Residue replacements in a minibinder against biotin carboxyl carrier protein

The target was the biotin carboxyl carrier protein of acetyl-CoA carboxylase from Pediococcus argentinicus.

Target sequence: MGLIMDSKEIEHLLGLIEKSSLKKFKMQDGDFKLSVQKQDQKSGSGIEQPTSIPENTNIDVVESENLVEIKAPFVGVSYLAPSEDQPAYKKVGDSVKEGEIVCLIEAMKMFNEVKSPISGFVEEVLVESGQLVEFDQPIMKVRLSK

Starting binder: SRRRMRRALREYFEFALRQFVRRHGITDPFEIELWRVVMRLQLRSYMRRGLIRFPGFDDDDDDQ

Modelled complex:
Amino acid sequence: MGLIMDSKEIEHLLGLIEKSSLKKFKMQDGDFKLSVQKQDQKSGSGIEQPTSIPENTNIDVVESENLVEIKAPFVGVSYLAPSEDQPAYKKVGDSVKEGEIVCLIEAMKMFNEVKSPISGFVEEVLVESGQLVEFDQPIMKVRLSK
Amino acid sequence: SRRRMRRALREYFEFALRQFVRRHGITDPFEIELWRVVMRLQLRSYMRRGLIRFPGFDDDDDDQ
């Protein structure tokens, strides 16, 4: 189940986008997807189009479609292990299942567990213990187990 | 208490927003407000999905 917004929230968001200097805005959370592109003085083309999908044989796309980033849900200091004396929760090559802890974020003087929203194999760890991470910053890449 | 945790979370949320806009060079007030809304909605979704937890915090709406 993903993000749920009522119509007033949607209207408010769209109004902010329209008034802003942004040209494109996208957000997705589970079943919810919002994609807005402001026109370049031609026509206000609603975009939900992936522009003629099968133009090129993007063979590399298979790897890109199978790689998903686990991102920091808010700002804090990341730690990859439960303590300095213990091994990391996950290392490159490890399997991960949805709901498993992948790191801690220290925020509000507390360590907050971050759990994986997906299952797969850890392809890359993008942060180090003690590193300040920001909202939406990629923490690791996971290759989907399917 | 619940009220203290909610105030702390709110203050931390504003700190996170400020760091985000600073890092990305966002100065447009409408864009800043847009990201404030997005961050709030996404955090709400993450907590309801159990992907992150804050001790003592519920998603009941005791805020005004």
């Amino acid at each position: 189940m993903g993000l749920i917004m009522d119509s007033k929230e949607i209207e408010h968001l769209l109004g902010l986008i329209e008034k802003s200097s942004l040209k494109k805005f996208k957000m997705q959370d589970g079943d919810f997807k919002l994609s807005v592109q402001k026109q370049d003085q031609k026509s206000g083309s609603g975009i939900e189009q992936p522009t003629s999908i099968p133009e090129n044989t993007n063979i590399d796309v298979v790897e890109s479609e199978n790689l998903v980033e686990i991102k920091a849900p808010f700002v804090g200091v990341s730690y990859l292990a439960p303590s300095e004396d213990q091994p990391a929760y996950k290392k490159v090559g490890d399997s991960v299942k949805e709901g498993e802890i992948v790191c801690l974020i220290e925020a509000m003087k507390m360590f907050n567990e971050v759990k994986s929203p997906i299952s797969g194999f850890v392809e890359e760890v993008l942060v180090e213990s003690g590193q300040l991470v920001e909202f939406d910053q990629p923490i690791m890449k996971v290759r989907l187990s399917k | 208490s619940r009220r203290r945790m909610r105030r702390a979370l709110r203050e931390y949320f504003e700190f996170a927003l400020r760091q985000f806009v600073r890092r990305h060079g966002i100065t447009d007030p409408f864009e800043i407000e847009l990201w404030r809304v997005v961050m709030r909605l996404q955090l709400r979704s993450y907590m309801r999905r159990g992907l992150i937890r804050f001790p003592g915090f519920d998603d009941d709406d005791d805020d005004q």

All structures and binding effects described here were predicted by computation, and none was measured.

1. The replacements F30Y, G50A and I52V were together disfavored by the calculation. In the starting binder, F30 on the second helix had rested against target K19 and S20. In the loop after that helix, G50 had grazed target K115, and I52 had packed against target P73 and F74. Valine offers less nonpolar surface and alanine restricts a glycine backbone, but the variant could not be placed reliably, so the cause stayed open.

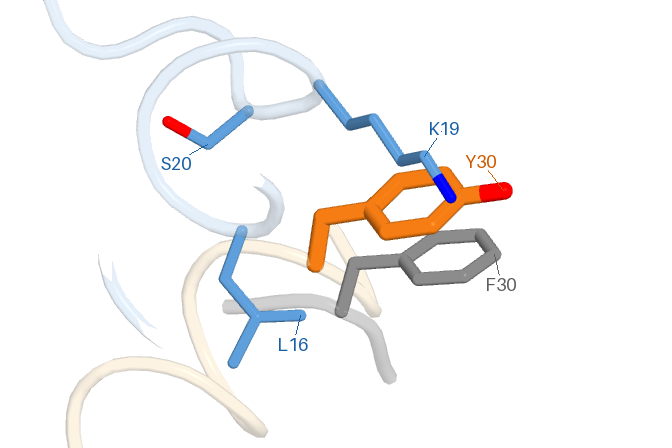
F30Y near target L16, K19 and S20, with the old side chain in gray, the new one in orange and target residues in blue. The close-ups each come from a single predicted structure, whose polar contacts are dashed; some don't hold up in repeat predictions, and the text doesn't count them.

2. The calculation strongly disfavored F30R with S45A. Binder S45, on the second helix, had touched target L3 and hydrogen-bonded to target D29, a bond that an alanine side chain cannot make. Arginine at binder position 30 also put a positive charge where a ring had met target K19. Either could explain why no dependable binding geometry emerged.

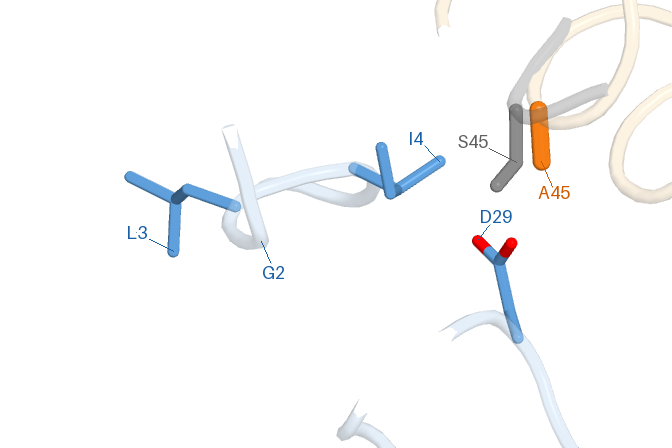
S45A near target L3, I4 and D29.

3. Y12R, R23L and D28E, made together, were strongly disfavored. Binder Y12, on the first helix, had sat against target F74, V75, A107 and M108 and hydrogen-bonded to the V75 backbone. That largely nonpolar patch seems a poor home for arginine. Leucine could not keep binder R23's salt bridge to target E134, and glutamate lengthened binder D28, a loop residue hydrogen-bonded to target S21. The new complex was too uncertain to separate these effects.

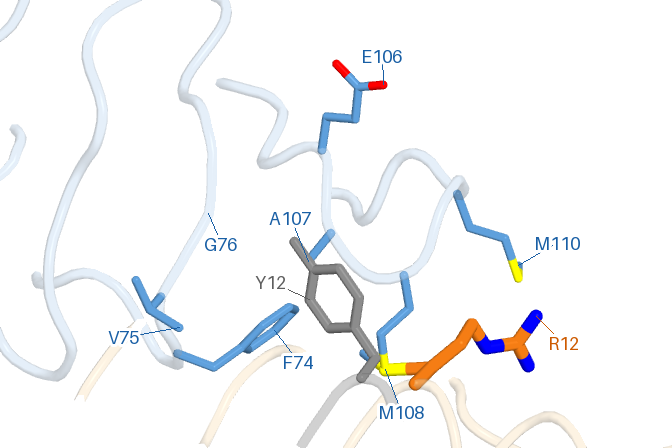
Y12R near target F74, V75, A107 and M108.

4. The pair E31P and Q42N was also strongly disfavored by the calculation. On the binder's second helix, E31 had lain against target L22 and Q42 against target F135. Proline constrains the backbone, while the shorter asparagine may have reached F135 less well. Both explanations are tentative, since the model settled on no clear arrangement.

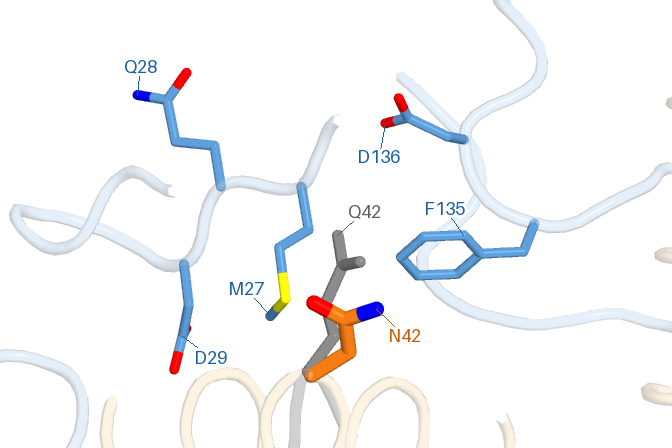
Q42N near target M27, Q28, F135 and D136.

5. E33P combined with L34F was disfavored. Binder E33 had touched target L16, and binder L34 had nestled among target L13, L16, I17 and F25. Proline can disrupt a helix, and a rigid phenyl ring may not fit a space suited to leucine. The variant's position on the target was unresolved.

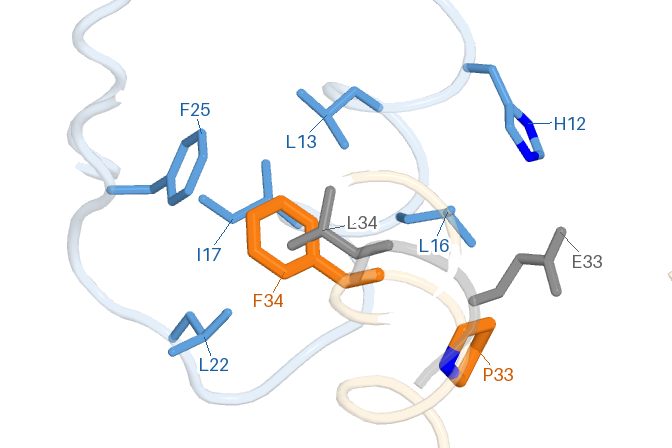
L34F and E33P near target L13, L16, I17 and F25.

6. The calculation strongly disfavored the set Q19S, E33L and L51K, and gave no trustworthy complex. Binder Q19, on the first helix, had only brushed target E134, while binder E33 had met target L16. Binder L51 had packed on target P117 and formed a backbone-to-backbone hydrogen bond with target K115. Lysine could in principle keep that bond, but its charge beside K115 may have been unwelcome.

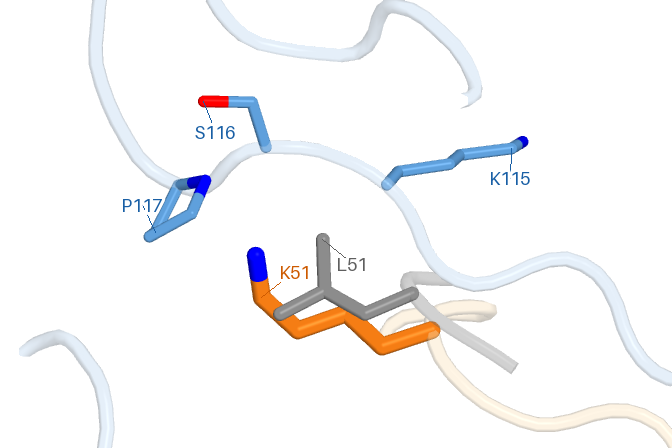
L51K near target K115, S116 and P117.

7. Y12H with Q19R was favored by the calculation. Binder H12 kept the hydrogen bond to the target V75 backbone and the packing on V75 and M108, though it no longer covered F74 or A107. Where glutamine had hardly reached target E134, binder R19 packed against it and formed a salt bridge. Binder R49 also gained a hydrogen bond to the target P117 backbone. The new charge pair was a plausible source of the gain, although it was not tested alone. This variant became the parent sequence.

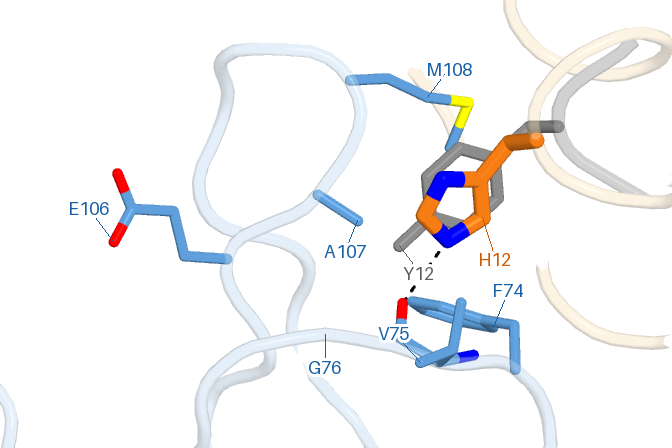
Y12H near target F74, V75, A107 and M108.

8. The calculation favored H12Y, F30Y and Q42I together. Restoring binder Y12 recovered packing on target A107 and kept the bond to the V75 backbone. Binder Y30 met target K19 and S20 as phenylalanine had. Binder Q42 had only skimmed target F135 and its neighbors in the parent sequence, whereas I42 packed on that ring, as suits a nonpolar side chain. All three were carried forward. F30Y had also appeared in trial 1, which pointed suspicion there toward G50A or I52V.

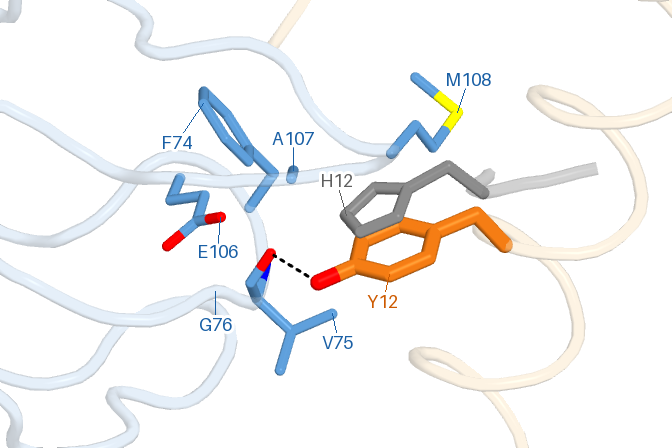
H12Y near target F74, V75, A107 and M108.

9. E31D plus L43I was strongly disfavored. Binder E31 had packed on target L22, but D31 instead lay against target S20 and S21, hydrogen-bonding to both the side chain and backbone of S21. Binder D28 lost those same interactions, so the new aspartate seems to have displaced an existing partner rather than added one. Binder position 43 made little contact as either residue, although the branching of isoleucine may have suited the helix less well.

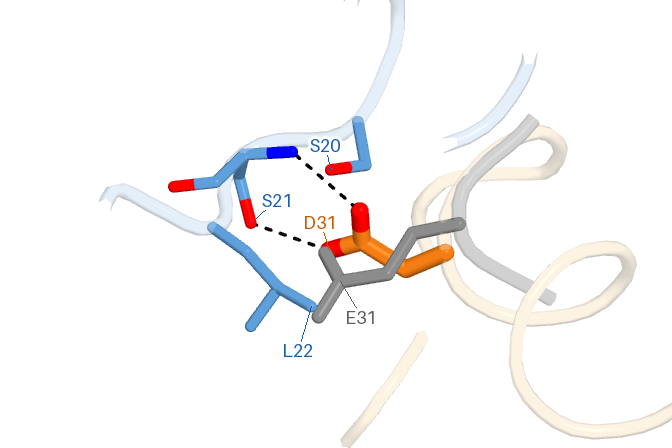
E31D near target S20, S21 and L22.

10. Pairing E31D with A16L was likewise strongly disfavored by the calculation. Binder A16, on the first helix, had packed against target V75, and leucine may have been too large for that spot. Competition between binder D31 and D28 could also have recurred, but this model was too uncertain to show it. The shared replacement made E31D a suspect without clearing either partner.

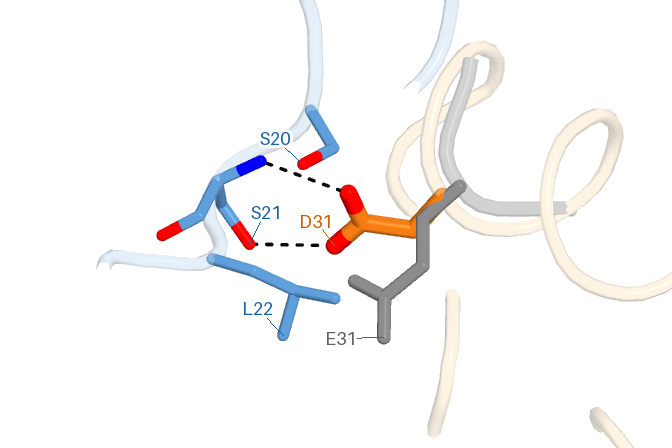
E31D beside target S20, S21 and L22.

11. The calculation strongly disfavored L41K with S45A. Binder L41, on the second helix, had packed against target L3 and M5, so lysine brought a charge to a greasy contact. Alanine again removed the binder hydroxyl that had bonded to target D29. No reliable placement was found, and both changes were reasonable culprits.

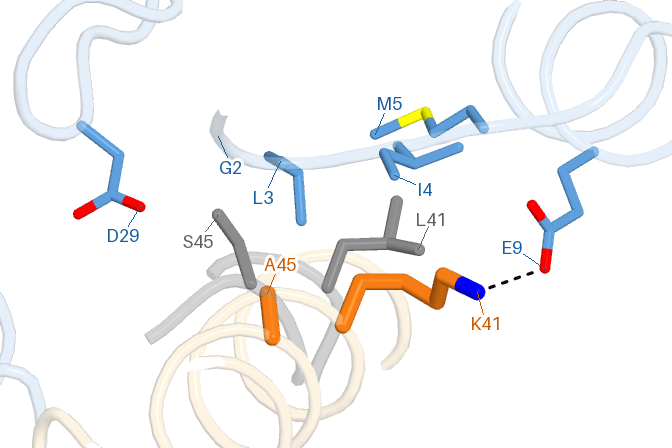
L41K and S45A near target L3, I4, M5 and D29.

12. A8S and L34R were strongly disfavored as a pair, and the binder's location became uncertain. Binder A8, on the first helix, had made only glancing contact with target M108. Binder L34 had been surrounded by target L13, L16, I17 and F25. Burying arginine among those nonpolar groups would be costly, making it the likelier problem.

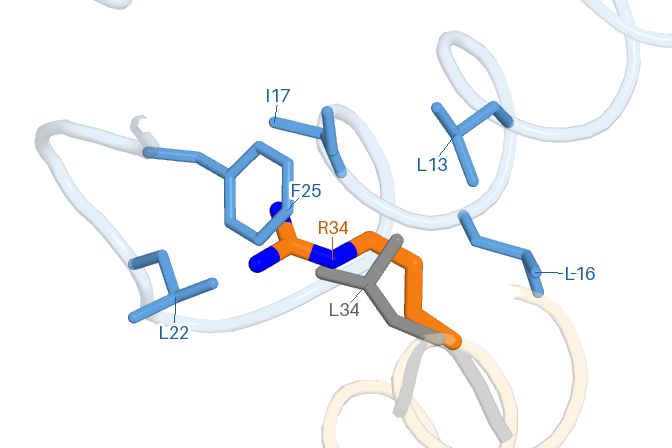
L34R near target L13, L16, I17 and F25, with the variant laid onto the earlier design's pose.

13. F13Q with R53D was favored by the calculation. Binder position 13, on the first helix, had no consistent target contact before or after, and loop position 53 only grazed target N112 in both forms. The contacts therefore did not explain the gain. Binder R53 had been near the like-charged target K115 in the starting model, so charge reversal might have helped, but no new salt bridge appeared. Both replacements joined the parent sequence.

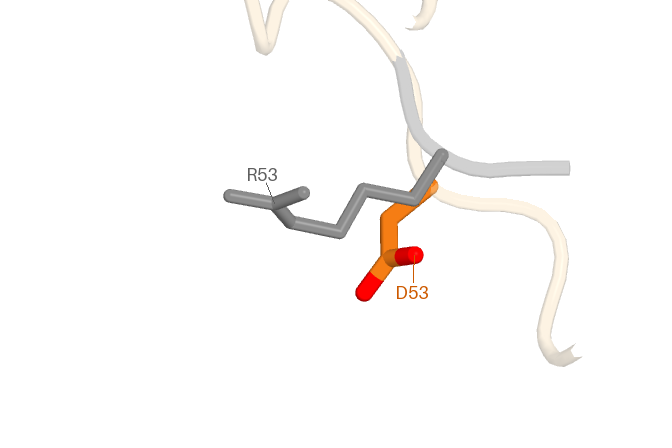
R53D, with no target residue close enough to be drawn.

14. The calculation strongly disfavored F20W with S45G. On the first helix, binder W20 kept phenylalanine's contact with target F135 and extended to D136. Binder G45, however, scarcely touched target L3 and D29, losing serine's packing and hydrogen bond, and binder R49 lost its salt bridge to D29. New packing by binder L41, R49 and L51, on target L13, P117 and S116 respectively, did not compensate. Losing the polar links to D29 may have mattered most, though glycine also tends to weaken helices.

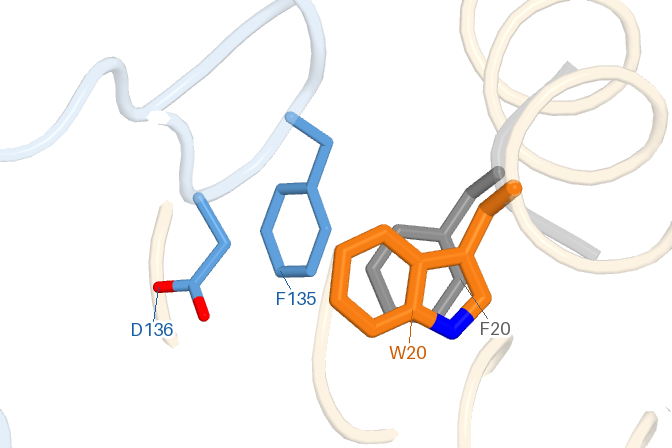
F20W near target F135 and D136.

15. L34Q together with L51A was strongly disfavored. Glutamine put a polar amide where binder L34 had met target L13, L16, I17 and F25. Alanine removed most of the binder L51 side chain, which had lain against target K115 and P117. Poorer nonpolar packing at either site was plausible, but the prediction offered no credible complex to inspect.

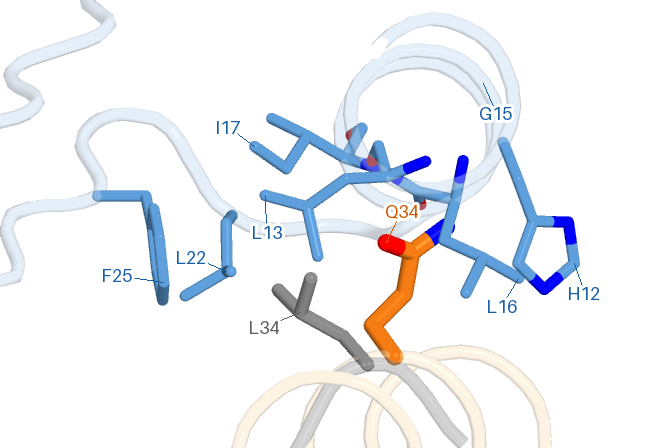
L34Q near target L13, L16, I17 and F25, with the variant laid onto the earlier design's pose.

16. V38F and I52K were jointly and strongly disfavored by the calculation. In the parent sequence, binder V38 on the second helix had packed against target M27, and binder I52 against target F74 and V114. Phenylalanine may have crowded the first site, while lysine added charge to the nonpolar second one. The new contacts could not be determined.

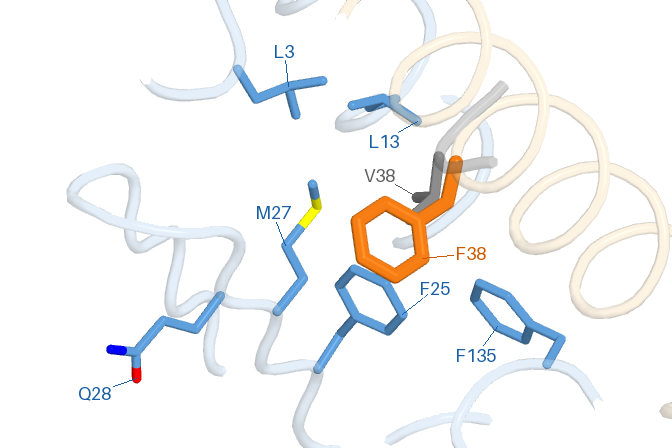
V38F near target L13, F25 and M27.

17. The calculation favored E31G with D59P. Binder G31 only brushed target S20 and L22, giving up glutamate's packing on L22, and binder S45 lost its contact with target L3. Position 59, in the binder's acidic tail, had no lasting target contact either way. No added contact accounted for the result. Glycine may have left room for binder D28, which would fit the competition seen with D31, but D59P could equally have contributed. Both were carried forward.

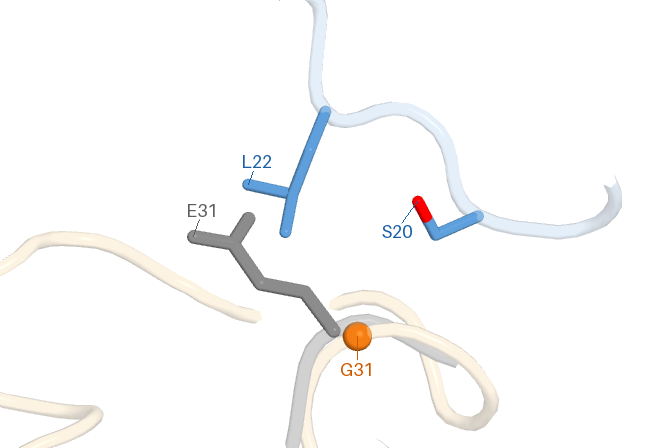
E31G near target S20 and L22.

18. V38L with G50W was strongly disfavored, and no convincing docked arrangement remained. Binder V38 had packed against target F25 and M27, while binder G50 had just reached target K115. As in trial 16, a larger residue at binder position 38 may not have fitted. As in trial 1, the binder's loop may have needed glycine's flexibility at position 50.

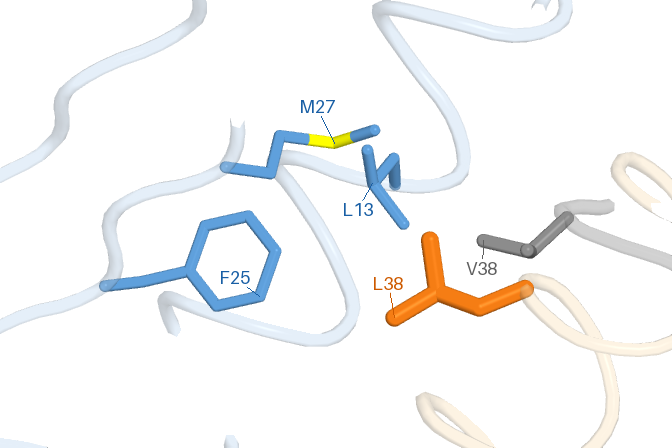
V38L near target L13, F25 and M27.

The best design overall came from trial 17. It was strongly favored over the starting binder by the calculation, had a confidently predicted interface, and carried F13Q, Q19R, F30Y, E31G, Q42I, R53D and D59P. In its final model, binder Q13 also packed on target F74, a contact not seen when that replacement was introduced.

Final binder: SRRRMRRALREYQEFALRRFVRRHGITDPYGIELWRVVMRLILRSYMRRGLIDFPGFDPDDDDQ

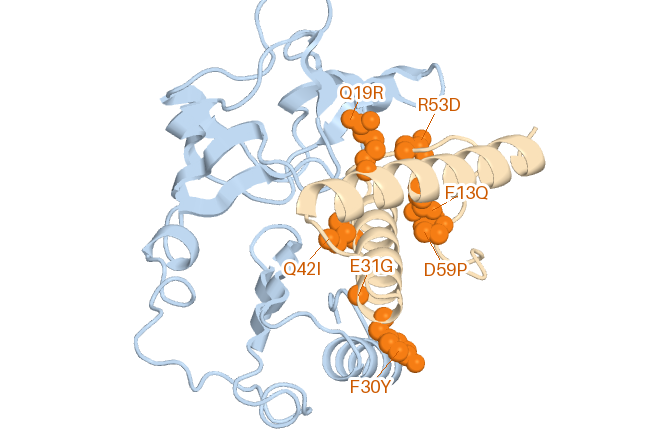
The final complex, with the target in pale blue, the binder in pale orange and side chains that differ from the start as orange spheres.

Since every trial combined replacements, the preferences at single positions are inferences. The predictions favor a binder that covers the target's nonpolar patches with closely fitting side chains. That means leucine at binder position 34 against target L13, L16, I17 and F25, a compact valine at 38 against target F25 and M27, and leucine at 41 near target M5. Binder F20, W35, M39 and I42 surround target F135. Around target F74, V75 and M108, the predictions favor a hydrogen-bonding ring at binder position 12 (tyrosine, with histidine tolerated), a small residue at 16, and nonpolar support from L9 and F54. Binder L51 and I52 are best left nonpolar too.

The favored polar pairings are binder R19 with target E134, binder D28 with target S21, binder R44 with target E9, and binder S45 and R49 with target D29. The predictions argue against putting charges in the nonpolar patches, enlarging binder positions 16 or 38, adding proline to the second helix, or replacing binder G50. They also argue against an aspartate at binder position 31 and against losing the hydroxyl at 45, which was missing only in strongly disfavored variants.